User: The target is small ribosomal subunit protein bS6 from Phytoplasma.

Target sequence: MRKYEIMYILSPVLNEKQIDTVNKNINSIFEKEGQILEYQKAELKELDYPIKKFNQGFYNSLLVQANNDMVKEFNRVMNITEEVIRYIILKVEDK

Starting nanobody sequence: QVQLVESGGGLVQAGGSLRLSCAASGFTESDATRGWYRQAPGKEREFVAAINLYFGIKYYADSVKGRFTISRDNAKNTVYLQMNSLKPEDTAVYYCAVGRSLRLLRGDGAAYWGQGTQVTVSS

Predicted complex (target, then binder):
């Protein structure tokens, strides 16, 4: 298992219930066999430039322990989840 | 080759303004967080501001919110710290820092630091 930092932005048109549903689904990828080490609550943020014509979005971040299969599933889920307007997953270096 | 070059420090009276610059080179897109820290003599280094260039998200310490603004020039790979309404307690060496994320920037791990630029605010 390795540590990964995850950051993603959700559409600003979502209500709190929709945000909670999306975040619960994303978290579930890591909760069974991985571990969520840190989690930052979604916050509405201004973007320096528009993403999909939005100039705001709900910013979310996680620090997780995950294996390669979980990372593949995360990428698959993020790419088919229309509420996610942008994301990145970064391997945490040991140095 | 990784390089960070700070500039724009100096002596200014309380209530005045300064603009710091940090030019960065030799970093990849995954090193997308730029930040400013400061350290006064005899004190621990403290976070001031950061920007994540991948998402365009800005972060500020509570002590500088409303007075300091972080920004970037897309063409020059340079970030700026505009410091307004300066107070004597803002006196410190200001360090530019680069990391993969805000967490890694704030940690001792993968963060890279410049040599620092002195800001002195007189009463």
């Amino acid at each position: 298992m390795r540590k990964y930092e995850i950051m993603y932005i959700l559409s600003p048109v979502l209500n709190e219930k929709q945000i909670d549903t999306v975040n619960k689904n994303i978290n579930s990828i890591f909760e069974k066999e991985g571990q969520i080490l840190e989690y930052q609550k979604a916050e509405l943020k201004e973007l320096d430039y528009p993403i999909k014509k939005f100039n705001q979005g709900f910013y979310n971040s996680l620090l997780v322990q995950a294996n390669n299969d979980m990372v593949k599933e995360f990428n698959r889920v993020m790419n088919i989840t229309e509420e996610v307007i942008r994301y990145i997953i970064l391997k945490v270096e040991d140095k | 080759q990784v390089q960070l070059v700070e500039s724009g420090g100096g002596l200014v009276q309380a209530g005045g303004s300064l603009r710091l610059s940090c030019a960065a080179s030799g970093f990849t897109e995954s090193d997308a967080t730029r930040g400013w820290y400061r350290q006064a003599p005899g004190k621990e280094r403290e976070f001031v501001a950061a920007i994540n260039l991948y998402f365009g998200i800005k972060y500020y310490a509570d002590s500088v919110k409303g007075r300091f603004t972080i920004s970037r020039d897309n063409a020059k790979n340079t970030v700026y710290l505009q410091m307004n309404s300066l107070k004597p307690e803002d006196t410190a060496v200001y360090y530019c820092a680069v990391g993969r994320s805000l967490r890694l920037l704030r940690g001792d791990g993968a963060a890279y630091w410049g040599q620092g630029t002195q800001v002195t605010v007189s009463s």

Advisor: All structures and binding changes discussed here are computational predictions, not experimental observations.

User: Numbering the nanobody sequentially, what happens with F to V at position 55, G to K at 56 and G to E at 109?

Advisor: This design is predicted to weaken binding, so the starting sequence remains the parent. F55, in CDR2, lies against the target's M7, I9, Y59 and R86 to I88, while G56 grazes target E46 to D48 and G109 has no lasting contact. Valine may cover too little of that largely hydrophobic patch, but the variant has no reliable pose to check.

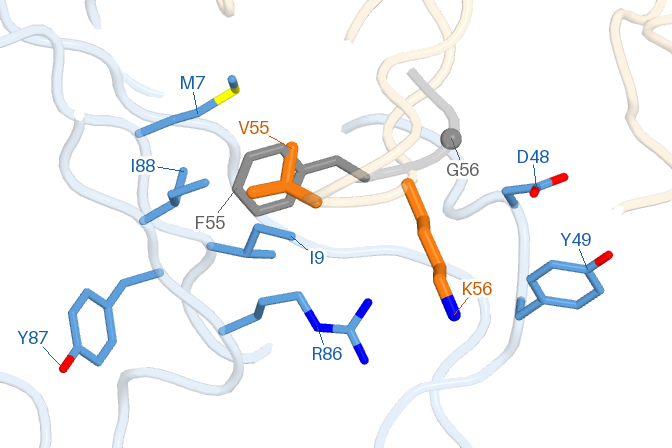
F to V at 55 and G to K at 56 near target M7, I9 and D48, with old side chains gray, new ones orange and target residues blue. The close-ups each come from a single predicted structure, whose polar contacts are dashed; the text counts only contacts that most of the models share.

User: What about Y to R at position 54 alone?

Advisor: Predicted binding weakens. Y54, in CDR2, rests against target I88 and makes a backbone hydrogen bond to target R86. Arginine's placement is uncertain, but a positive charge plausibly suits those neighbors less than an aromatic ring.

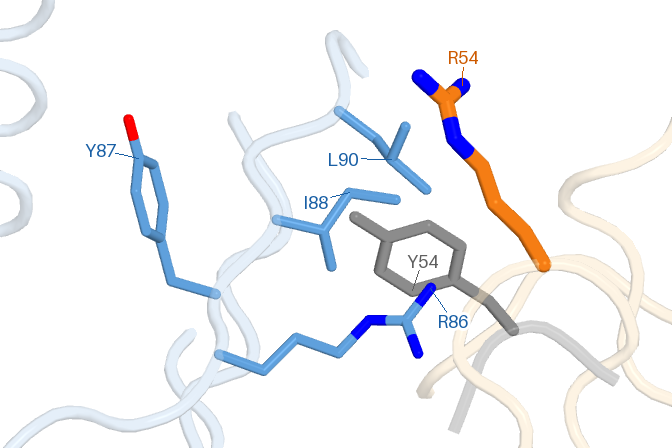
Y to R at 54, near target R86, I88 and L90.

User: And F to Y at position 55, G to T at 56 and S to T at 101?

Advisor: Together they are predicted to weaken binding, and no dependable pose emerges. S101, in CDR3, only brushes target E5 and M7. A hydroxyl in F55's hydrophobic surroundings or extra bulk at 56 could be responsible.

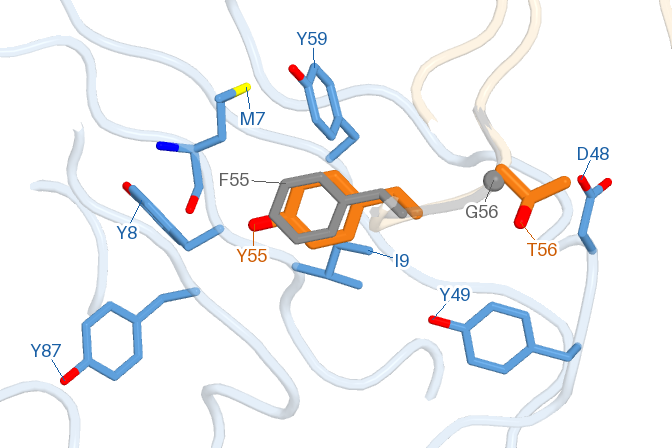
F to Y at 55 and G to T at 56, laid onto the parent's pose near target M7, I9 and D48.

User: How about S to D at position 30, R to K at 100 and S to F at 101?

Advisor: Weaker binding is predicted. In the parent, S30 in CDR1 skims target L90, S101 touches lightly and R100 has no consistent partner. With the variant's position unresolved, these sparse contacts do not explain the loss.

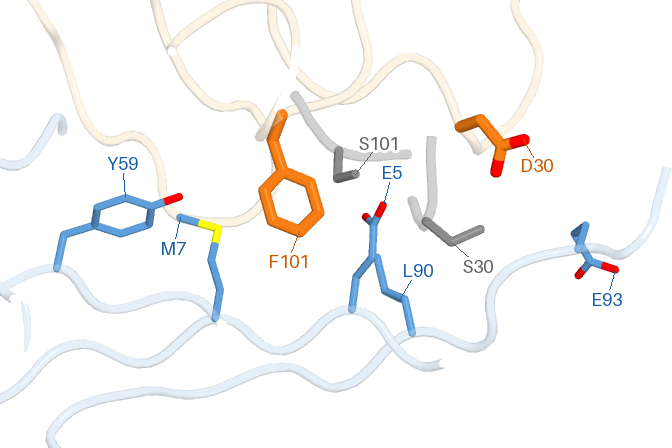
S to F at 101 and S to D at 30, near target E5, M7 and L90.

User: Suppose we take Y to W at position 54, I to W at 57 and Y to F at 59?

Advisor: The design is expected to bind more weakly. I57 nestles against target K45 and Y59, and the nanobody's own Y59 just reaches target Y59. The tryptophans may crowd CDR2, though the model cannot place this variant with confidence.

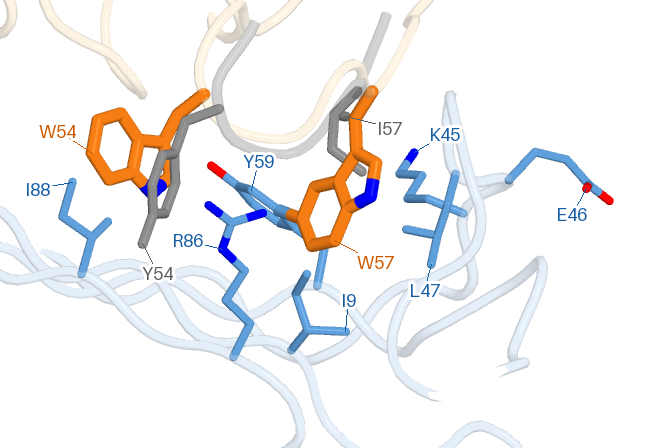
I to W at 57 and Y to W at 54, near target K45, Y59 and I88.

User: What do I to L at position 51 and Y to D at 54 do?

Advisor: They are predicted to weaken binding, leaving the pose uncertain. The nanobody's I51 only grazes target D48. Aspartate might seem a partner for target R86, but it gives up the ring that covers target I88, which could matter more.

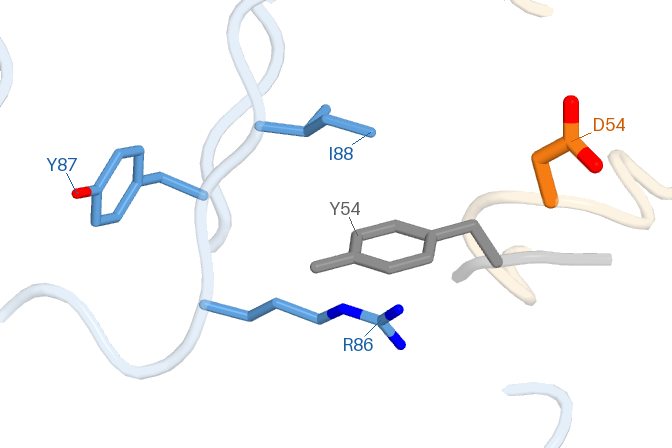
Y to D at 54, near target R86, Y87 and I88.

User: And Y to L at position 59 with R to M at 100?

Advisor: Binding weakens in the prediction, so the starting sequence is still the parent. Neither original residue makes much contact and the variant finds no convincing pose, so the cause is unclear.

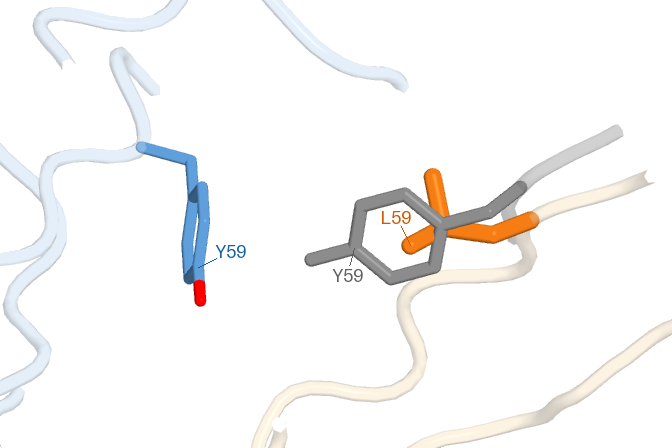
Y to L at nanobody position 59, near target Y59.

User: What about F to M at position 55, I to V at 57 and R to K at 103?

Advisor: This combination is predicted to strengthen binding and becomes the parent. M55 keeps the phenylalanine's partners and adds target Y8. V57 retains target K45 and Y59 and adds I9, while the nanobody's L105 now meets target Y59. Position 103 has no stable contact either way. Flexible methionine and compact valine may fit the target's strands more closely, but no single change can be credited.

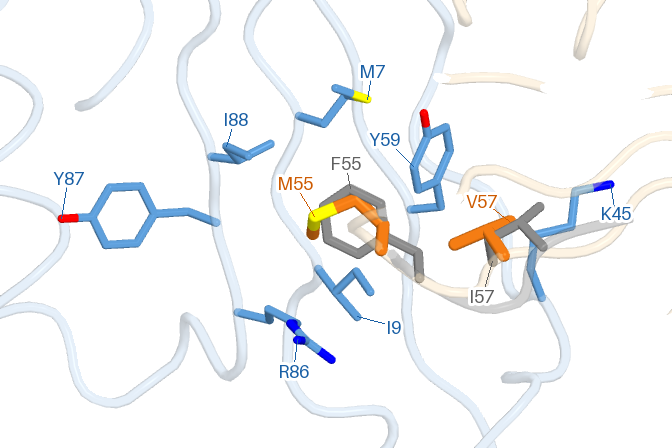
F to M at 55 and I to V at 57, near target M7, I9, K45 and Y59.

User: From that parent, what of S to N at position 30, V to N at 57 and L to R at 102?

Advisor: Predicted binding falls sharply, with no trustworthy pose. In the parent, S30 touches target V92, and L102 in CDR3 lies against target E5 and S61 to L63, with a backbone hydrogen bond to E5. A polar amide at 57 may suit target I9 poorly, and arginine may be too long for 102.

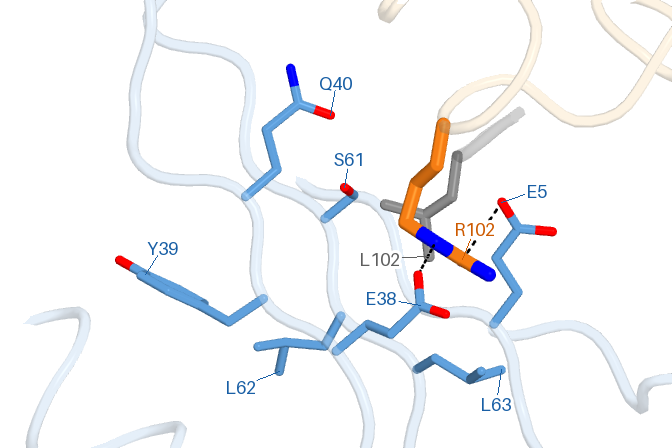
L to R at 102, near target E5, S61 and L63.

User: And S to A at position 30, Y to H at 59 and L to I at 102?

Advisor: Predicted binding is about the same, so the parent stays. The nanobody's Y59 hydrogen-bonds to target Q40 and leans on K45, whereas H59 hydrogen-bonds to K45. I102 keeps only target S61, A30 trades target V92 for a glancing touch on E5, and the nanobody's T28 leaves target E93. These contacts appear somewhat interchangeable.

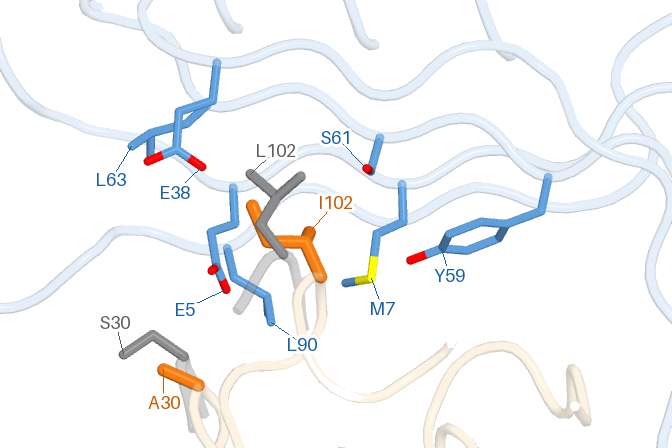
L to I at 102 and S to A at 30, near target E5, S61 and L90.

User: What does Y to W at position 54 do by itself?

Advisor: It is predicted to weaken binding greatly. In this parent, Y54 rests on target I88 and L90. Tryptophan yields no reliable pose, suggesting that the site needs tyrosine's size and shape, not just any aromatic ring.

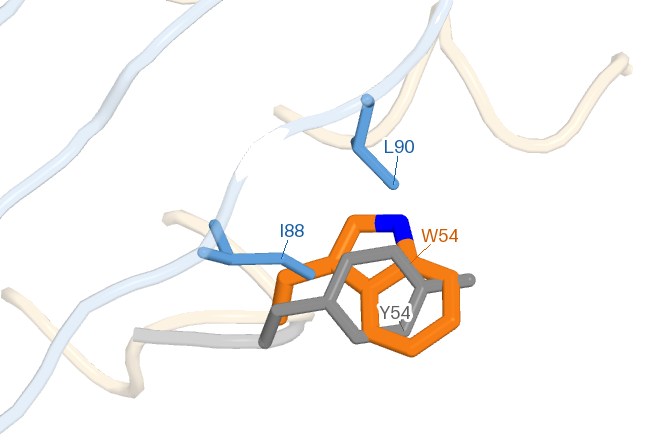
Y to W at 54, near target I88 and L90.

User: How about K to T at position 58 with L to I at 102?

Advisor: Stronger binding is predicted, and this design becomes the parent. K58 gives up a salt bridge to target D48, but T58 pairs backbone to backbone with target E46 and makes a further hydrogen bond to that residue's backbone. Threonine favors extended conformations, which may help CDR2 align with this strand. I102 moves from the leucine's partners to target E38. It also appeared in the design with unchanged predicted binding, hinting that T58 matters more, though neither is isolated.

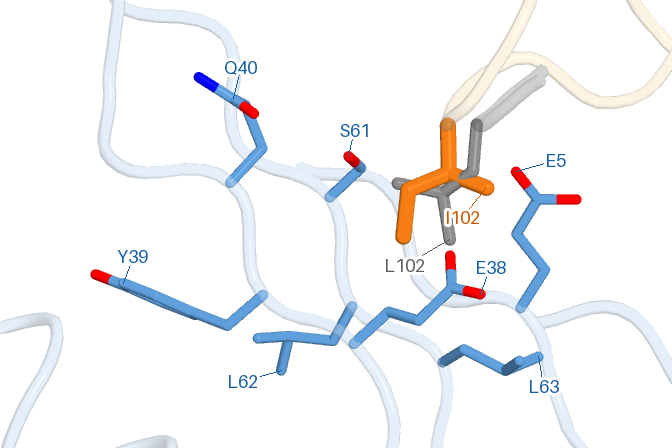
L to I at 102, near target E5, E38 and S61.

User: What happens with G to A at position 56?

Advisor: It is predicted to weaken binding. A56 keeps glycine's backbone hydrogen bond with target D48 and adds contact with target Y49. However, T58 loses its hydrogen bonds to target E46, and the nanobody's I51 leaves D48. Even a methyl group seems to shift CDR2 out of alignment.

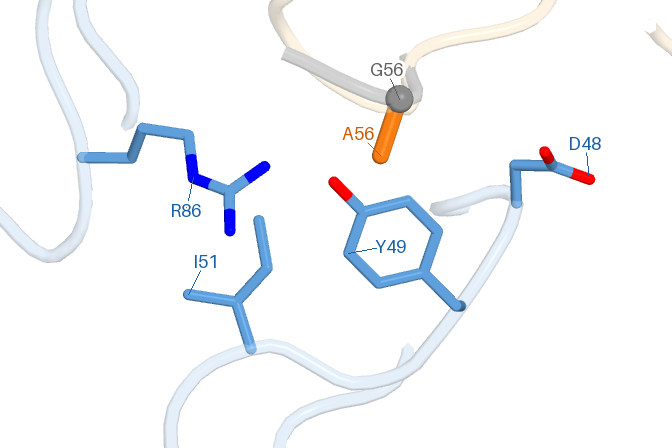
G to A at 56, near target D48 and Y49.

User: And Y to R at position 54 on this parent?

Advisor: A large loss of binding is predicted. Arginine cannot be placed confidently, and it probably replaces tyrosine's flat contact with target I88 and L90 poorly.

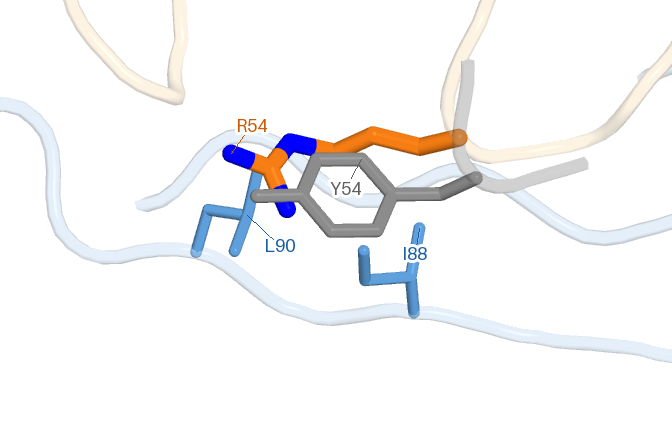
Y to R at 54, near target I88 and L90.

User: What about S to R at position 30, Y to W at 59 and L to A at 105?

Advisor: The design is predicted to weaken binding. Where S30 brushes target E5 and V92, R30 hydrogen-bonds to the backbone of target E93. W59 keeps target K45 and adds target Y59, to which S101 also gains a hydrogen bond. But A105 loses leucine's contact with that tyrosine, and R106 leaves target Q40. The lost CDR3 packing may outweigh the gains.

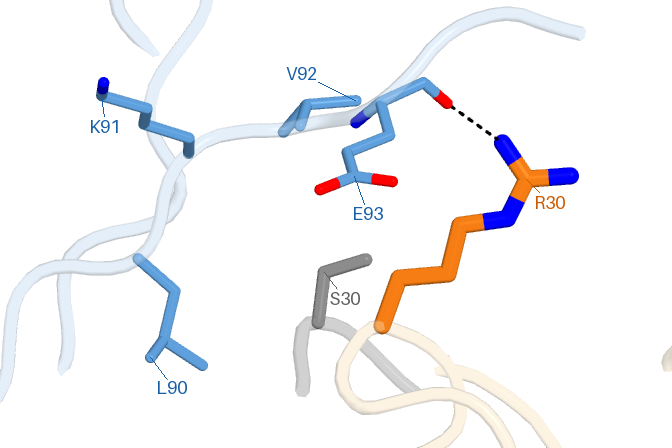
S to R at 30, near target V92 and E93.

User: And I to G at position 51 with T to V at 58?

Advisor: Binding is expected to weaken. G51 loses isoleucine's contact with target D48. V58 touches target E46 and D48 and keeps the backbone pairing, but, lacking a hydroxyl, loses the additional hydrogen bond to E46. Either loss could outweigh S101's new hydrogen bond to target E5 and the relief of a like-charge approach between nanobody R72 and target R86.

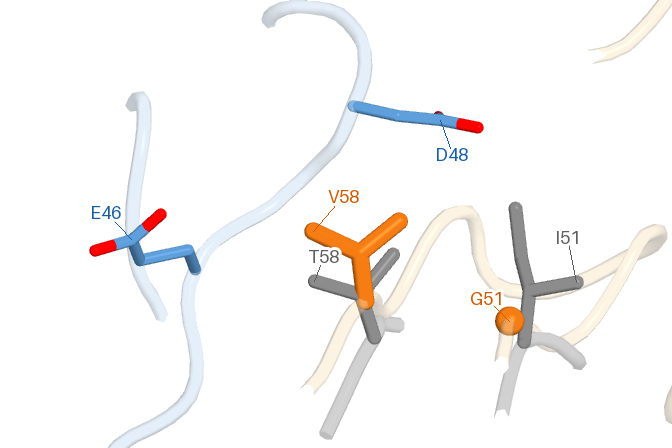
T to V at 58 and I to G at 51, near target E46 and D48.

User: What do M to L at position 55 and R to Y at 106 do?

Advisor: They are predicted to weaken binding severely, leaving no credible pose. M55 spans target M7 to I9 and R86 to I88, and R106 touches target Q40. Branched leucine may fit less well than methionine, but the change at 106 could equally be responsible.

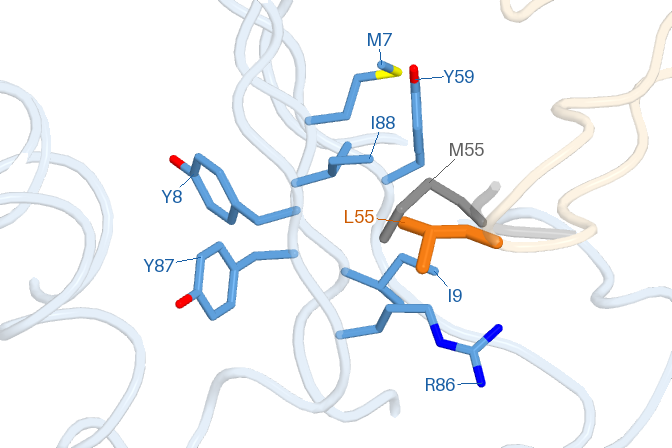
M to L at 55, laid onto the parent's pose near target M7, I9 and Y87.

User: How about D to S at position 108?

Advisor: Predicted binding is essentially unchanged, and the parent is kept. Neither residue at this CDR3 position holds a contact with the target.

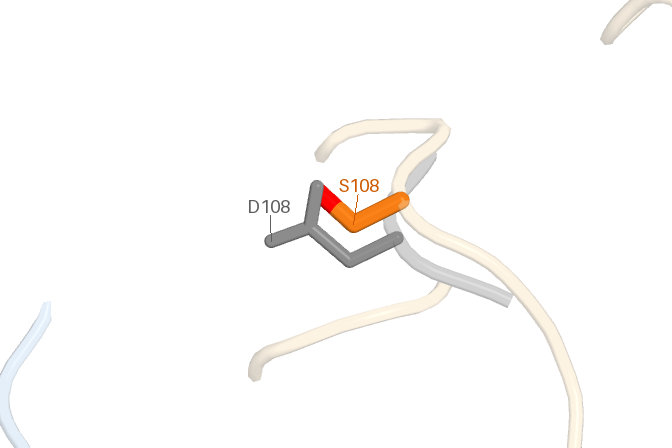
D to S at 108, with no target residue close enough to draw.

User: And I to T at position 102?

Advisor: This change is predicted to strengthen binding and is carried forward. I102 touches target E38, whereas T102 settles against target E5, M7 and S61, with a backbone hydrogen bond to S61. S30 gains a hydrogen bond to target E5, and L104 meets target K45 and Y59. Meanwhile, M55 leaves target I88, L105 leaves target Y59 and R106 leaves target Q40. The smaller, polar side chain seems to let CDR3 reseat on this partly polar surface.

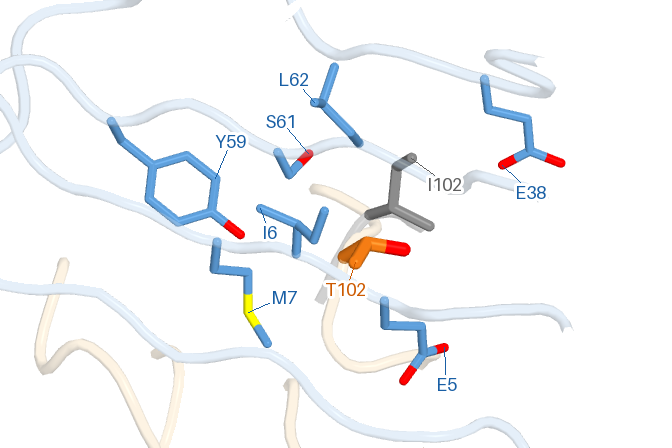
I to T at 102, near target E5, M7 and S61.

User: Which design is best overall, and what does this target want from a binder?

Advisor: The best carries M55, V57, T58, T102 and K103. It is predicted to bind far more strongly than the starting nanobody, with moderate confidence in the modelled interface.

Final sequence: QVQLVESGGGLVQAGGSLRLSCAASGFTESDATRGWYRQAPGKEREFVAAINLYMGVTYYADSVKGRFTISRDNAKNTVYLQMNSLKPEDTAVYYCAVGRSTKLLRGDGAAYWGQGTQVTVSS

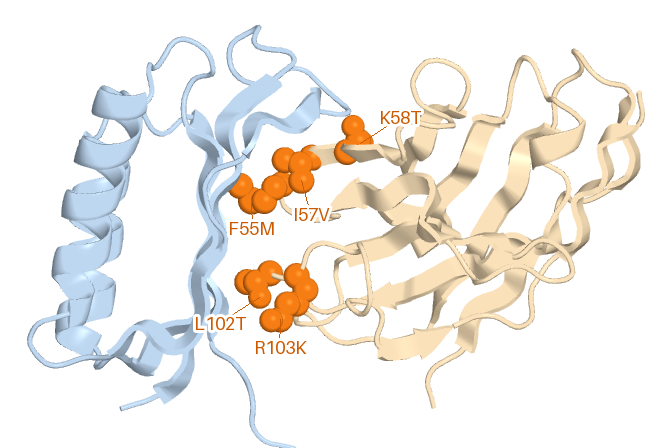
The final complex, with the target pale blue, the nanobody pale orange and side chains that differ from the start as orange spheres.

In CDR2, the predictions favor tyrosine at 54 against target I88 and L90, flexible methionine at 55 over target M7 to I9, and compact valine at 57 beside target I9, K45 and Y59. Glycine at 56 and threonine at 58 provide backbone pairing with target D48 and E46. Support for M55, V57 and T58 comes from combined changes.

In CDR3, they favor small, polar threonine at 102 near target S61. Positive residues complement the surrounding acids in the final model: R100 with target E5 and E38, K103 with E38, R106 with E43, and framework R72 with D48.

The predictions argue against arginine or tryptophan at 54 and against adding a side chain at 56. Less certainly, they disfavor a bulky or polar residue at 57, arginine at 102, and stripping the hydrophobic side chains from nanobody positions 51 and 105.